# Mutating a minibinder against a bacterial DUF3791 protein

The starting design is a helical minibinder of 77 residues, and modelling cannot place it reliably on its target, a bacterial DUF3791 domain-containing protein.

Target sequence: MRSEQLEFAIFCIESVAAKLKVNAAKVYVALTEQADILNTYIISEYEVLHTQSKEYIVEDIIDVMQKKGVKL

Starting binder sequence: GFEDLSPYFQRLMMRLIEELEEVMRQFLEAAGEDAATDAQIEAFARKQARLFAAIVPMPPEDFARLLARHLRRRLQR

Predicted structure:
Amino acid sequence: MRSEQLEFAIFCIESVAAKLKVNAAKVYVALTEQADILNTYIISEYEVLHTQSKEYIVEDIIDVMQKKGVKL
Amino acid sequence: GFEDLSPYFQRLMMRLIEELEEVMRQFLEAAGEDAATDAQIEAFARKQARLFAAIVPMPPEDFARLLARHLRRRLQR
């Protein structure tokens, strides 16, 4: 379970970086420093979220970032 | 620690460590620095261990030491 969650976290970060055309490192910082979206959303909702399309996942993470005031 | 992880987990941990190296590299570049000090590496590594504690399959202190060792090889003068 933790290995699948780690792999999924990396996938999410890289996919958001590709969508927004920013370095994956900036996405790591954004998702972990201001609101800890990584642990409180991506990992906590893993069981539902990982079943969705890449496009859905990426748009949903970006929406959460905006709602929590996370800046890139 | 790291040696106790399966080969699969070892590969995932190295992928994370490489991403975090790039994060630190970008911090150094933004600060106009070409190398990291021991203090910067230790502080960064401990911070990342705290942020990733829930999903890293090793104790946070072991991950911090592993990450710091990696960063010393890559980013220290």
């Amino acid at each position: 379970m933790r290995s699948e969650q780690l792999e999924f976290a990396i996938f999410c970060i890289e996919s958001v970086a590709a969508k927004l055309k920013v370095n994956a490192a900036k996405v790591y910082v954004a998702l972990t420093e201001q609101a800890d979206i990584l642990n409180t959303y991506i990992i906590s909702e893993y069981e539902v979220l990982h079943t969705q399309s890449k496009e859905y996942i990426v748009e949903d993470i970006i929406d959460v970032m905006q709602k929590k005031g996370v800046k890139l | 620690g790291f040696e106790d992880l399966s080969p699969y987990f070892q590969r995932l941990m190295m992928r994370l460590i490489e991403e975090l190296e790039e994060v630190m590299r970008q911090f150094l570049e933004a600060a106009g620095e070409d190398a990291a000090t021991d203090a910067q590496i230790e502080a960064f590594a401990r911070k990342q261990a705290r942020l990733f504690a829930a999903i890293v399959p090793m104790p946070p202190e072991d991950f911090a030491r592993l990450l710091a060792r990696h960063l010393r090889r890559r980013l220290q003068r």

All structures and outcomes here come from computation, not from experiment. Each mutant is made from the running best, initially the starting design, and compared with it. Residues belong to the binder unless labelled as the target's.

## P59D

Problem: What happens when loop residue Pro59 becomes a more flexible, acidic aspartate?

Solution: The mutation is predicted to be tolerated. Asp59 makes no lasting contact with the target, and the uncertain starting pose leaves nothing to compare it with. The starting design remains the running best.

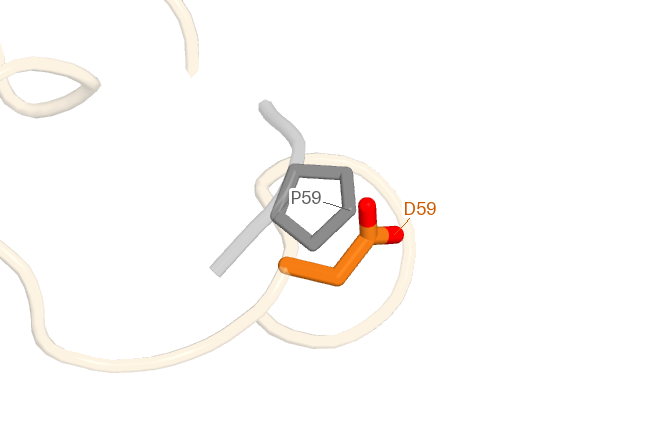
P59D, with the old side chain in gray and the new in orange; target residues, blue in the close-ups, are too distant to appear here. These views use one predicted model apiece and draw its polar contacts as dashes; the text goes by what most predictions agree on, which may be fewer bonds.

## E22V

Problem: How does the design fare with valine replacing Glu22 in helix 1?

Solution: Predicted binding is weaker, and Glu22 stays. Neither design has a reliable pose, so contacts cannot explain the result. One possible cost is that valine, which branches close to the backbone, suits helices less well than glutamate.

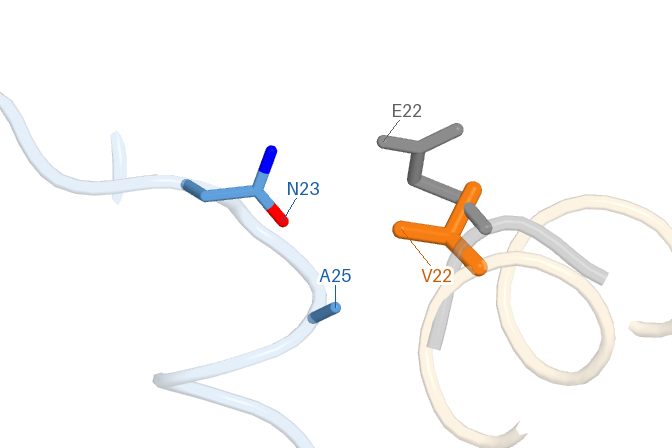
E22V beside target Asn23 and Ala25.

## E19I

Problem: Glu19 in helix 1 becomes a hydrophobic isoleucine. What follows?

Solution: Predicted binding is much stronger, and this mutant becomes the running best. The binder now has a defined pose, with Ile19 resting against target Ala24 and Tyr28. A methyl group and an aromatic ring offer a largely nonpolar surface, which probably suits isoleucine far better than a carboxylate that must shed water to lie there.

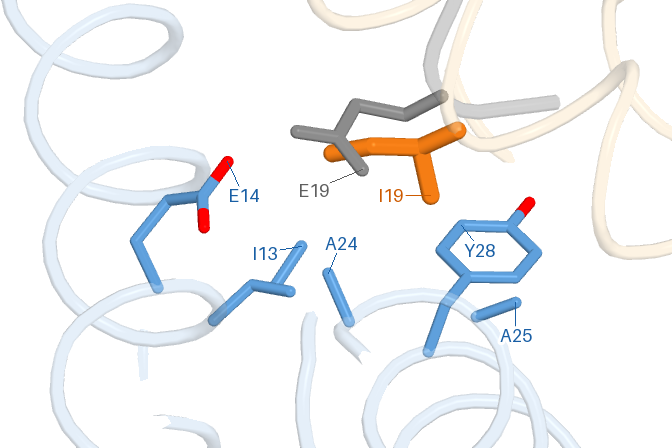
E19I among target Ile13, Glu14, Ala24, Ala25 and Tyr28.

## L51T

Problem: Does a smaller, polar threonine in place of Leu51 in helix 2 matter?

Solution: Predicted binding hardly moves, so Leu51 stays. Both residues form a backbone hydrogen bond with target Asn39, an interaction that need not depend on the side chain.

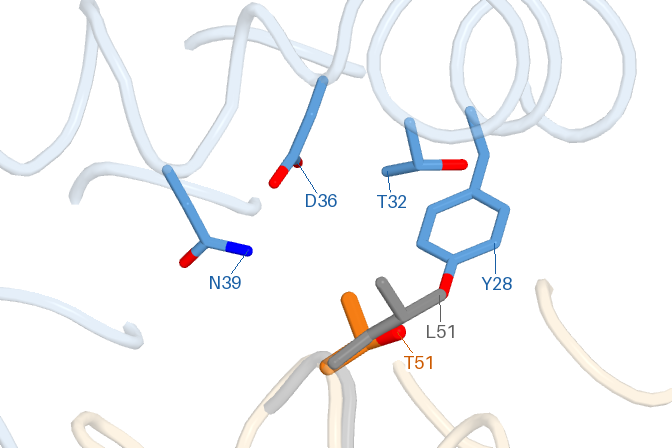
L51T with target Tyr28, Thr32, Asp36 and Asn39.

## I19H

Problem: What is the effect of exchanging Ile19 in helix 1 for histidine?

Solution: The mutation is predicted to be severely damaging, and Ile19 is kept. His19 lies against target Glu14 and hydrogen-bonds to it, giving up isoleucine's packing with target Ala24 and Tyr28. Elsewhere, Tyr8 loses its packing against target Glu7, as does Met13 against target Leu6. The new polar bond apparently cannot replace the nonpolar fit that helps seat the helix.

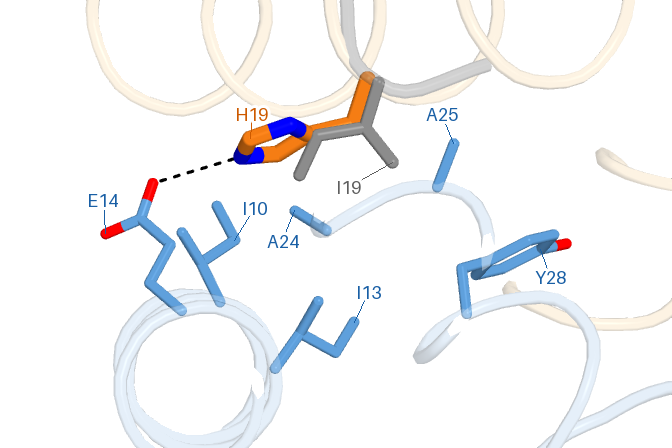
I19H among target Ile10, Ile13, Glu14, Ala24, Ala25 and Tyr28.

## L51M

Problem: How does flexible methionine compare with Leu51 in helix 2?

Solution: The two are predicted to bind about equally, and Leu51 stays. Packing against target Thr32 replaces the backbone hydrogen bond to target Asn39, while Val56 gains a backbone hydrogen bond to target Arg2. These changes may offset one another.

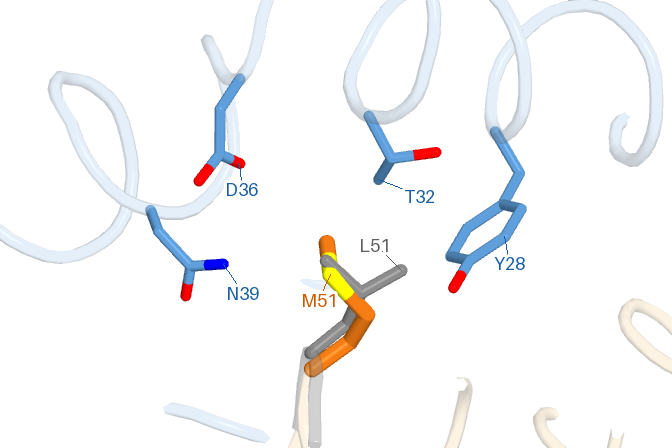
L51M with target Tyr28, Thr32, Asp36 and Asn39.

## F52N

Problem: Aromatic Phe52 in helix 2 becomes a small, polar asparagine. What is the result?

Solution: The mutation is predicted to be highly advantageous, and it joins E19I in the running best. Phe52 lies against target Tyr28 and Leu38, whereas Asn52 hydrogen-bonds to that tyrosine. Helix 1 contacts also shift: Leu16 gains target Leu6 and Ile10, and Leu12 trades target Ile10 for target Leu6. Removing the bulky ring may let the binder settle more snugly, so the hydrogen bond need not be the cause.

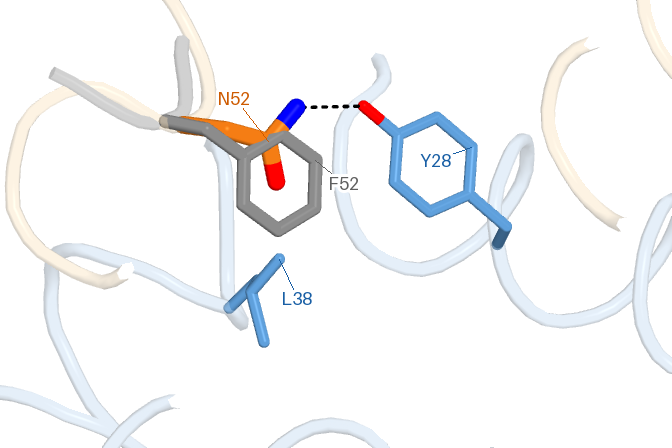
F52N beside target Tyr28 and Leu38.

## F27K

Problem: What does a positively charged lysine do in place of Phe27 in helix 1?

Solution: Predicted binding is essentially unchanged, and Phe27 stays. Lys27 forms a salt bridge with target Glu33, where phenylalanine has no persistent partner. Leu12 regains target Ile10, while Leu16 loses target Leu6. Competition from water may leave the salt bridge worth little.

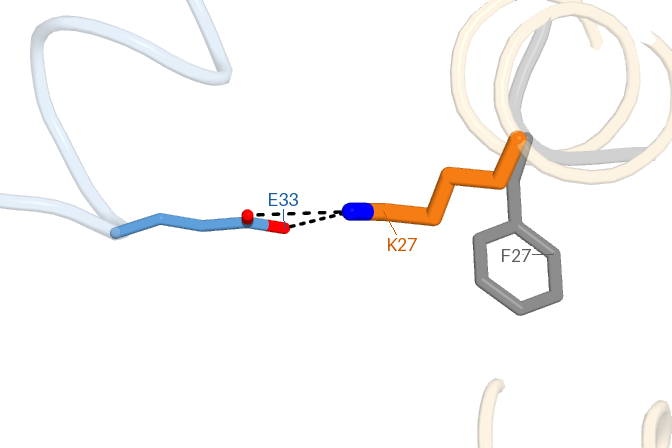
F27K beside target Glu33.

## Q26E

Problem: Gln26 in helix 1 becomes glutamate, similar in shape but charged. Does the prediction change?

Solution: It stays about level, so Gln26 is retained. Glu26 preserves the hydrogen bond to target Asn23 and adds a salt bridge with target Lys26. The cost of partly dehydrating the charges may cancel their attraction.

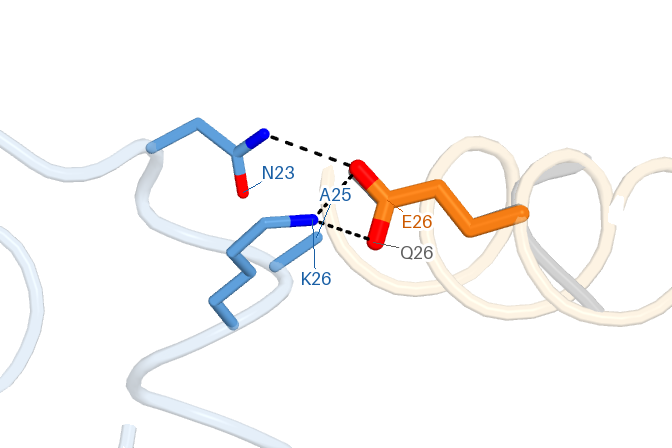
Q26E with target Asn23, Ala25 and Lys26.

## V56K

Problem: How does the binder respond when loop residue Val56 becomes lysine?

Solution: The mutation is predicted to be damaging and is dropped. Val56 only grazes target Arg2, and Lys56 has no stable target contact. Asn52 gains packing with target Leu38 and Asn39 and a hydrogen bond to the latter, but Leu51 loses its backbone bond to that asparagine, and Met13 leaves target Leu6. A positive charge near the target's arginine may push the loop aside and disturb the wider fit.

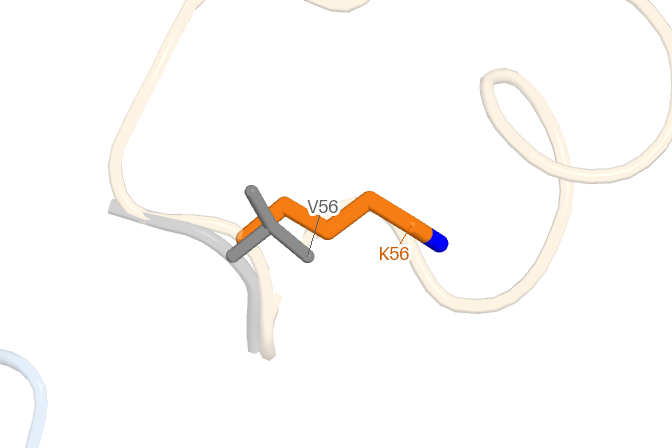
V56K, with no target residue near enough to show.

## L16W

Problem: What comes of enlarging Leu16 in helix 1 to tryptophan?

Solution: The larger residue is predicted to be tolerated, without benefit, so Leu16 stays. Trp16 keeps leucine's contacts with target Leu6 and Ile10 and also reaches target Ala9, Ile13, Tyr28 and Leu38. Leu12 picks up target Ile10. The contacts do not explain why this broader packing brings no gain.

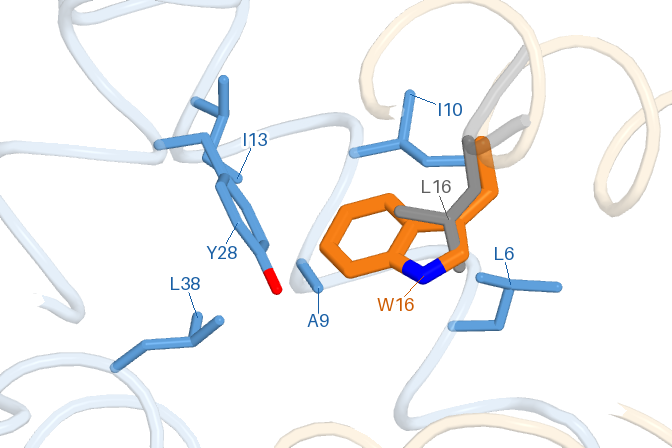
L16W among target Leu6, Ala9, Ile10, Ile13, Tyr28 and Leu38.

## I55N

Problem: Loop residue Ile55 becomes a polar asparagine. How does this mutant rank?

Solution: It is about level with the running best, which keeps Ile55. Isoleucine nestles against target Gln5, Leu6 and Ile43. Asn55 still meets target Gln5 and forms a hydrogen bond between its backbone and that of target Leu6, while Leu12 gains target Ile10. These additions may compensate for the lost nonpolar packing.

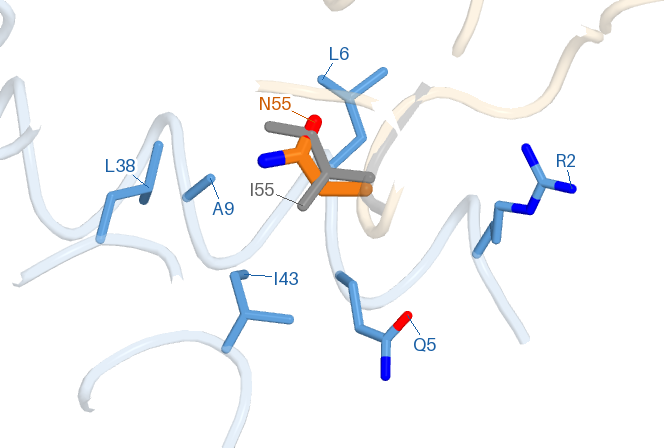
I55N among target Arg2, Gln5, Leu6, Ala9, Leu38 and Ile43.

## A53K

Problem: What if loop residue Ala53 becomes a long, charged lysine?

Solution: Predicted binding is much the same, and Ala53 stays. Either residue only brushes target Arg2, suggesting that the longer chain can extend into solvent. Leu12 gains target Ile10 as Leu16 loses target Leu6.

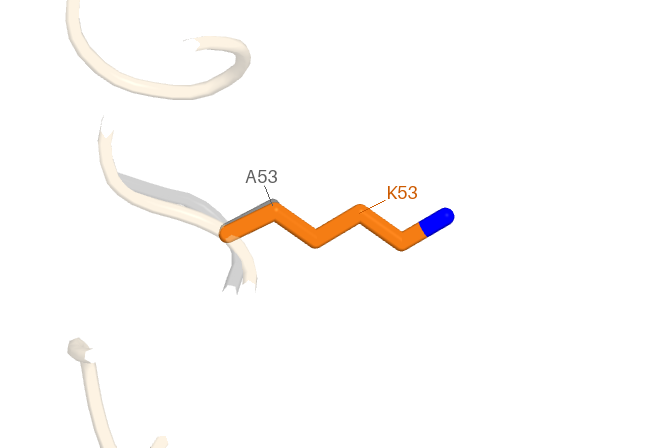
A53K, with no target residue within drawing range.

## L51D

Problem: How does an acidic aspartate fare in place of Leu51 in helix 2?

Solution: The mutation is predicted to be neutral and is not carried forward. The backbone hydrogen bond to target Asn39 persists, and Leu12 adds target Ile10. Together with threonine and methionine, aspartate suggests that this side chain matters little to the interface.

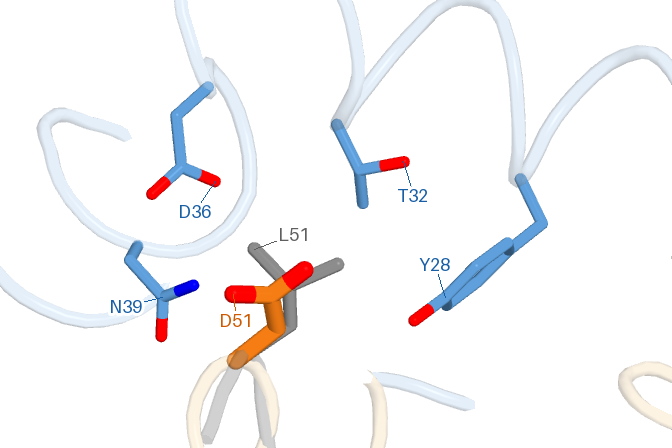
L51D with target Tyr28, Thr32, Asp36 and Asn39.

## Y8D

Problem: Tyr8 in helix 1 is shortened to aspartate. What is the consequence?

Solution: There is little change in predicted binding, and Tyr8 stays. Tyrosine packs against target Glu7 and hydrogen-bonds to it, whereas Asp8 has no regular partner. Leu16 also loses target Leu6 and Ile10. New packing of Phe9 with target Arg2 and Leu12 with target Ile10 may make up the difference.

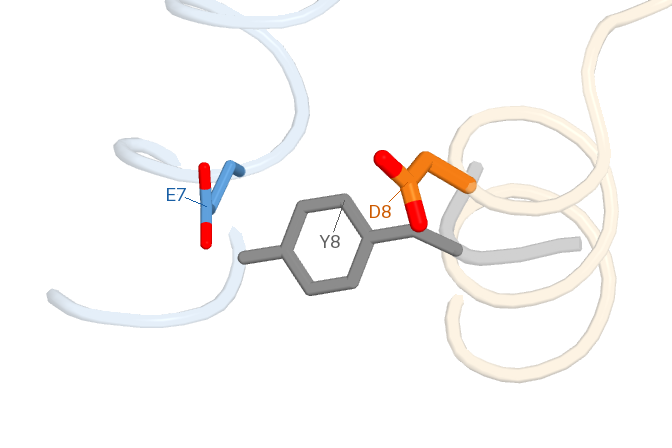
Y8D beside target Glu7.

## E22Q

Problem: What happens when Glu22 in helix 1 becomes uncharged glutamine?

Solution: The mutation is predicted to be tolerated, and the running best stands. Packing against target Ala25 fades to a light touch, while Leu12 gains target Ile10. The charge seems dispensable, which fits a shape or helix penalty for valine, although E22V is made in a different background.

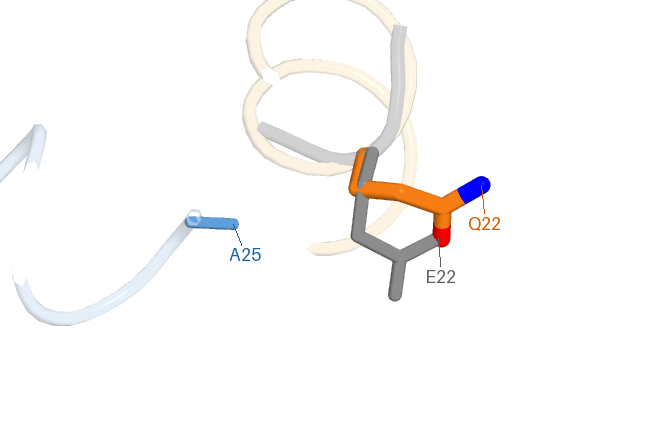
E22Q beside target Ala25.

## N52L

Problem: How does nonpolar leucine compare with Asn52 in helix 2?

Solution: Predicted binding is similar, and Asn52 stays. Leu52 packs against target Tyr28 instead of hydrogen-bonding to it. Leu16 loses target Leu6 and Ile10, which Pro57 and Leu12 respectively pick up. Neither the hydrogen bond nor those Leu16 contacts seem essential, so the advantage of F52N more likely comes from removing the ring.

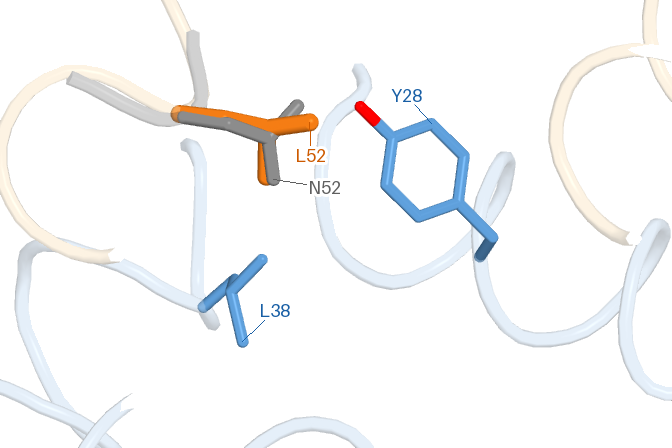
N52L beside target Tyr28 and Leu38.

## A53Q

Problem: Does glutamine in place of loop residue Ala53 make a difference?

Solution: No appreciable difference is predicted, so alanine is retained. Like alanine and lysine, glutamine merely skims target Arg2, consistent with a peripheral position. Again Leu12 gains target Ile10 and Leu16 loses target Leu6.

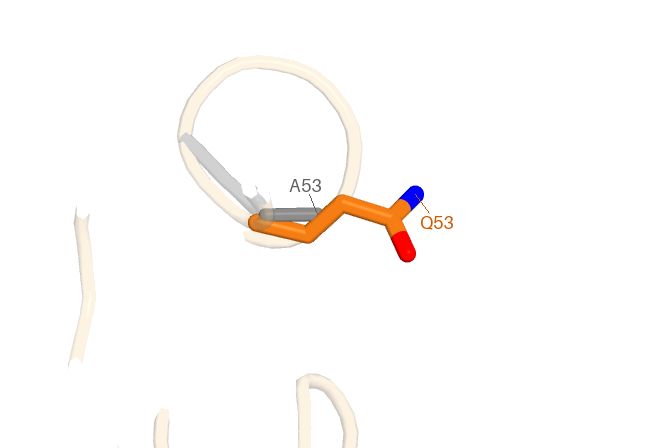
A53Q, with no target residue close enough to appear.

## A54G

Problem: Loop residue Ala54 loses its methyl group to become glycine. What results?

Solution: Predicted binding holds steady, and Ala54 stays. Glancing contacts with target Arg2, Gln5 and Ile43 remain, while that with target Asn39 disappears. Leu12 gains target Ile10, and Pro57 replaces Leu16 against target Leu6. The methyl group appears to contribute little.

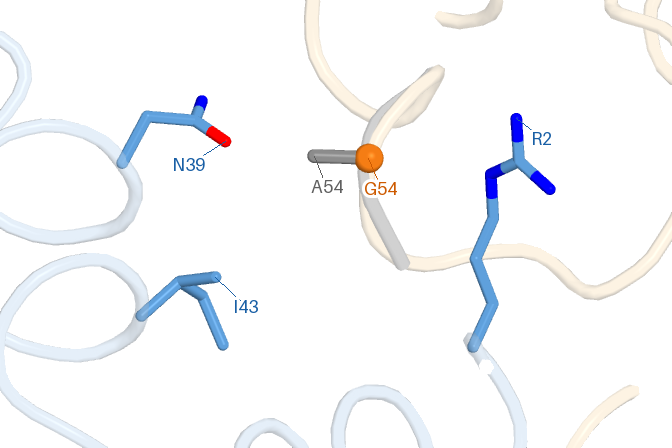
A54G with target Arg2, Asn39 and Ile43.

## The overall best design

The best design of the series carries E19I and F52N. Its interface is modelled with confidence, and its predicted binding is far stronger than that of the starting design.

Final binder sequence: GFEDLSPYFQRLMMRLIEILEEVMRQFLEAAGEDAATDAQIEAFARKQARLNAAIVPMPPEDFARLLARHLRRRLQR

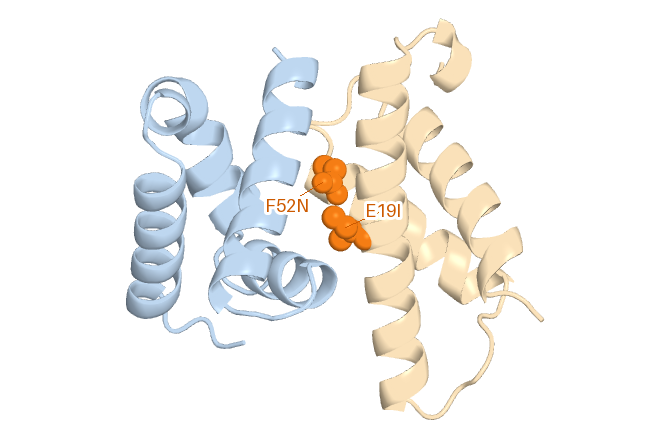
The final complex, with the target in pale blue, the binder in pale orange and the side chains changed by E19I and F52N as orange spheres.

## What this target wants from a binder

The predictions favor a nonpolar face along helix 1. Leu12, Met13 and Leu16 cover target Leu6, while Ile19, Leu20 and Val23 cover the patch formed by target Ala24, Ala25, Tyr28 and Val29. The clearest preferences are for a hydrophobic side chain such as isoleucine at position 19 and a moderately sized one, asparagine or leucine, at position 52. Both positions meet target Tyr28.

Polar contacts border this face: Tyr8 with target Glu7, Arg15 with target Glu14, Gln26 with target Asn23, Gln48 with target Tyr28, and the backbone bond from Leu51 to target Asn39. Positions 8, 16, 51 and 53 to 55 accept the replacements tried, and added salt bridges at 26 or 27 bring no predicted gain. Unmutated positions such as 12, 13, 15 and 48 are supported only by their modelled contacts.

The predictions argue against glutamate or histidine at 19, phenylalanine at 52, lysine at 56 and, at least in the starting design, valine at 22. Overall, they favor a good fit around target Tyr28 over simply adding contacts.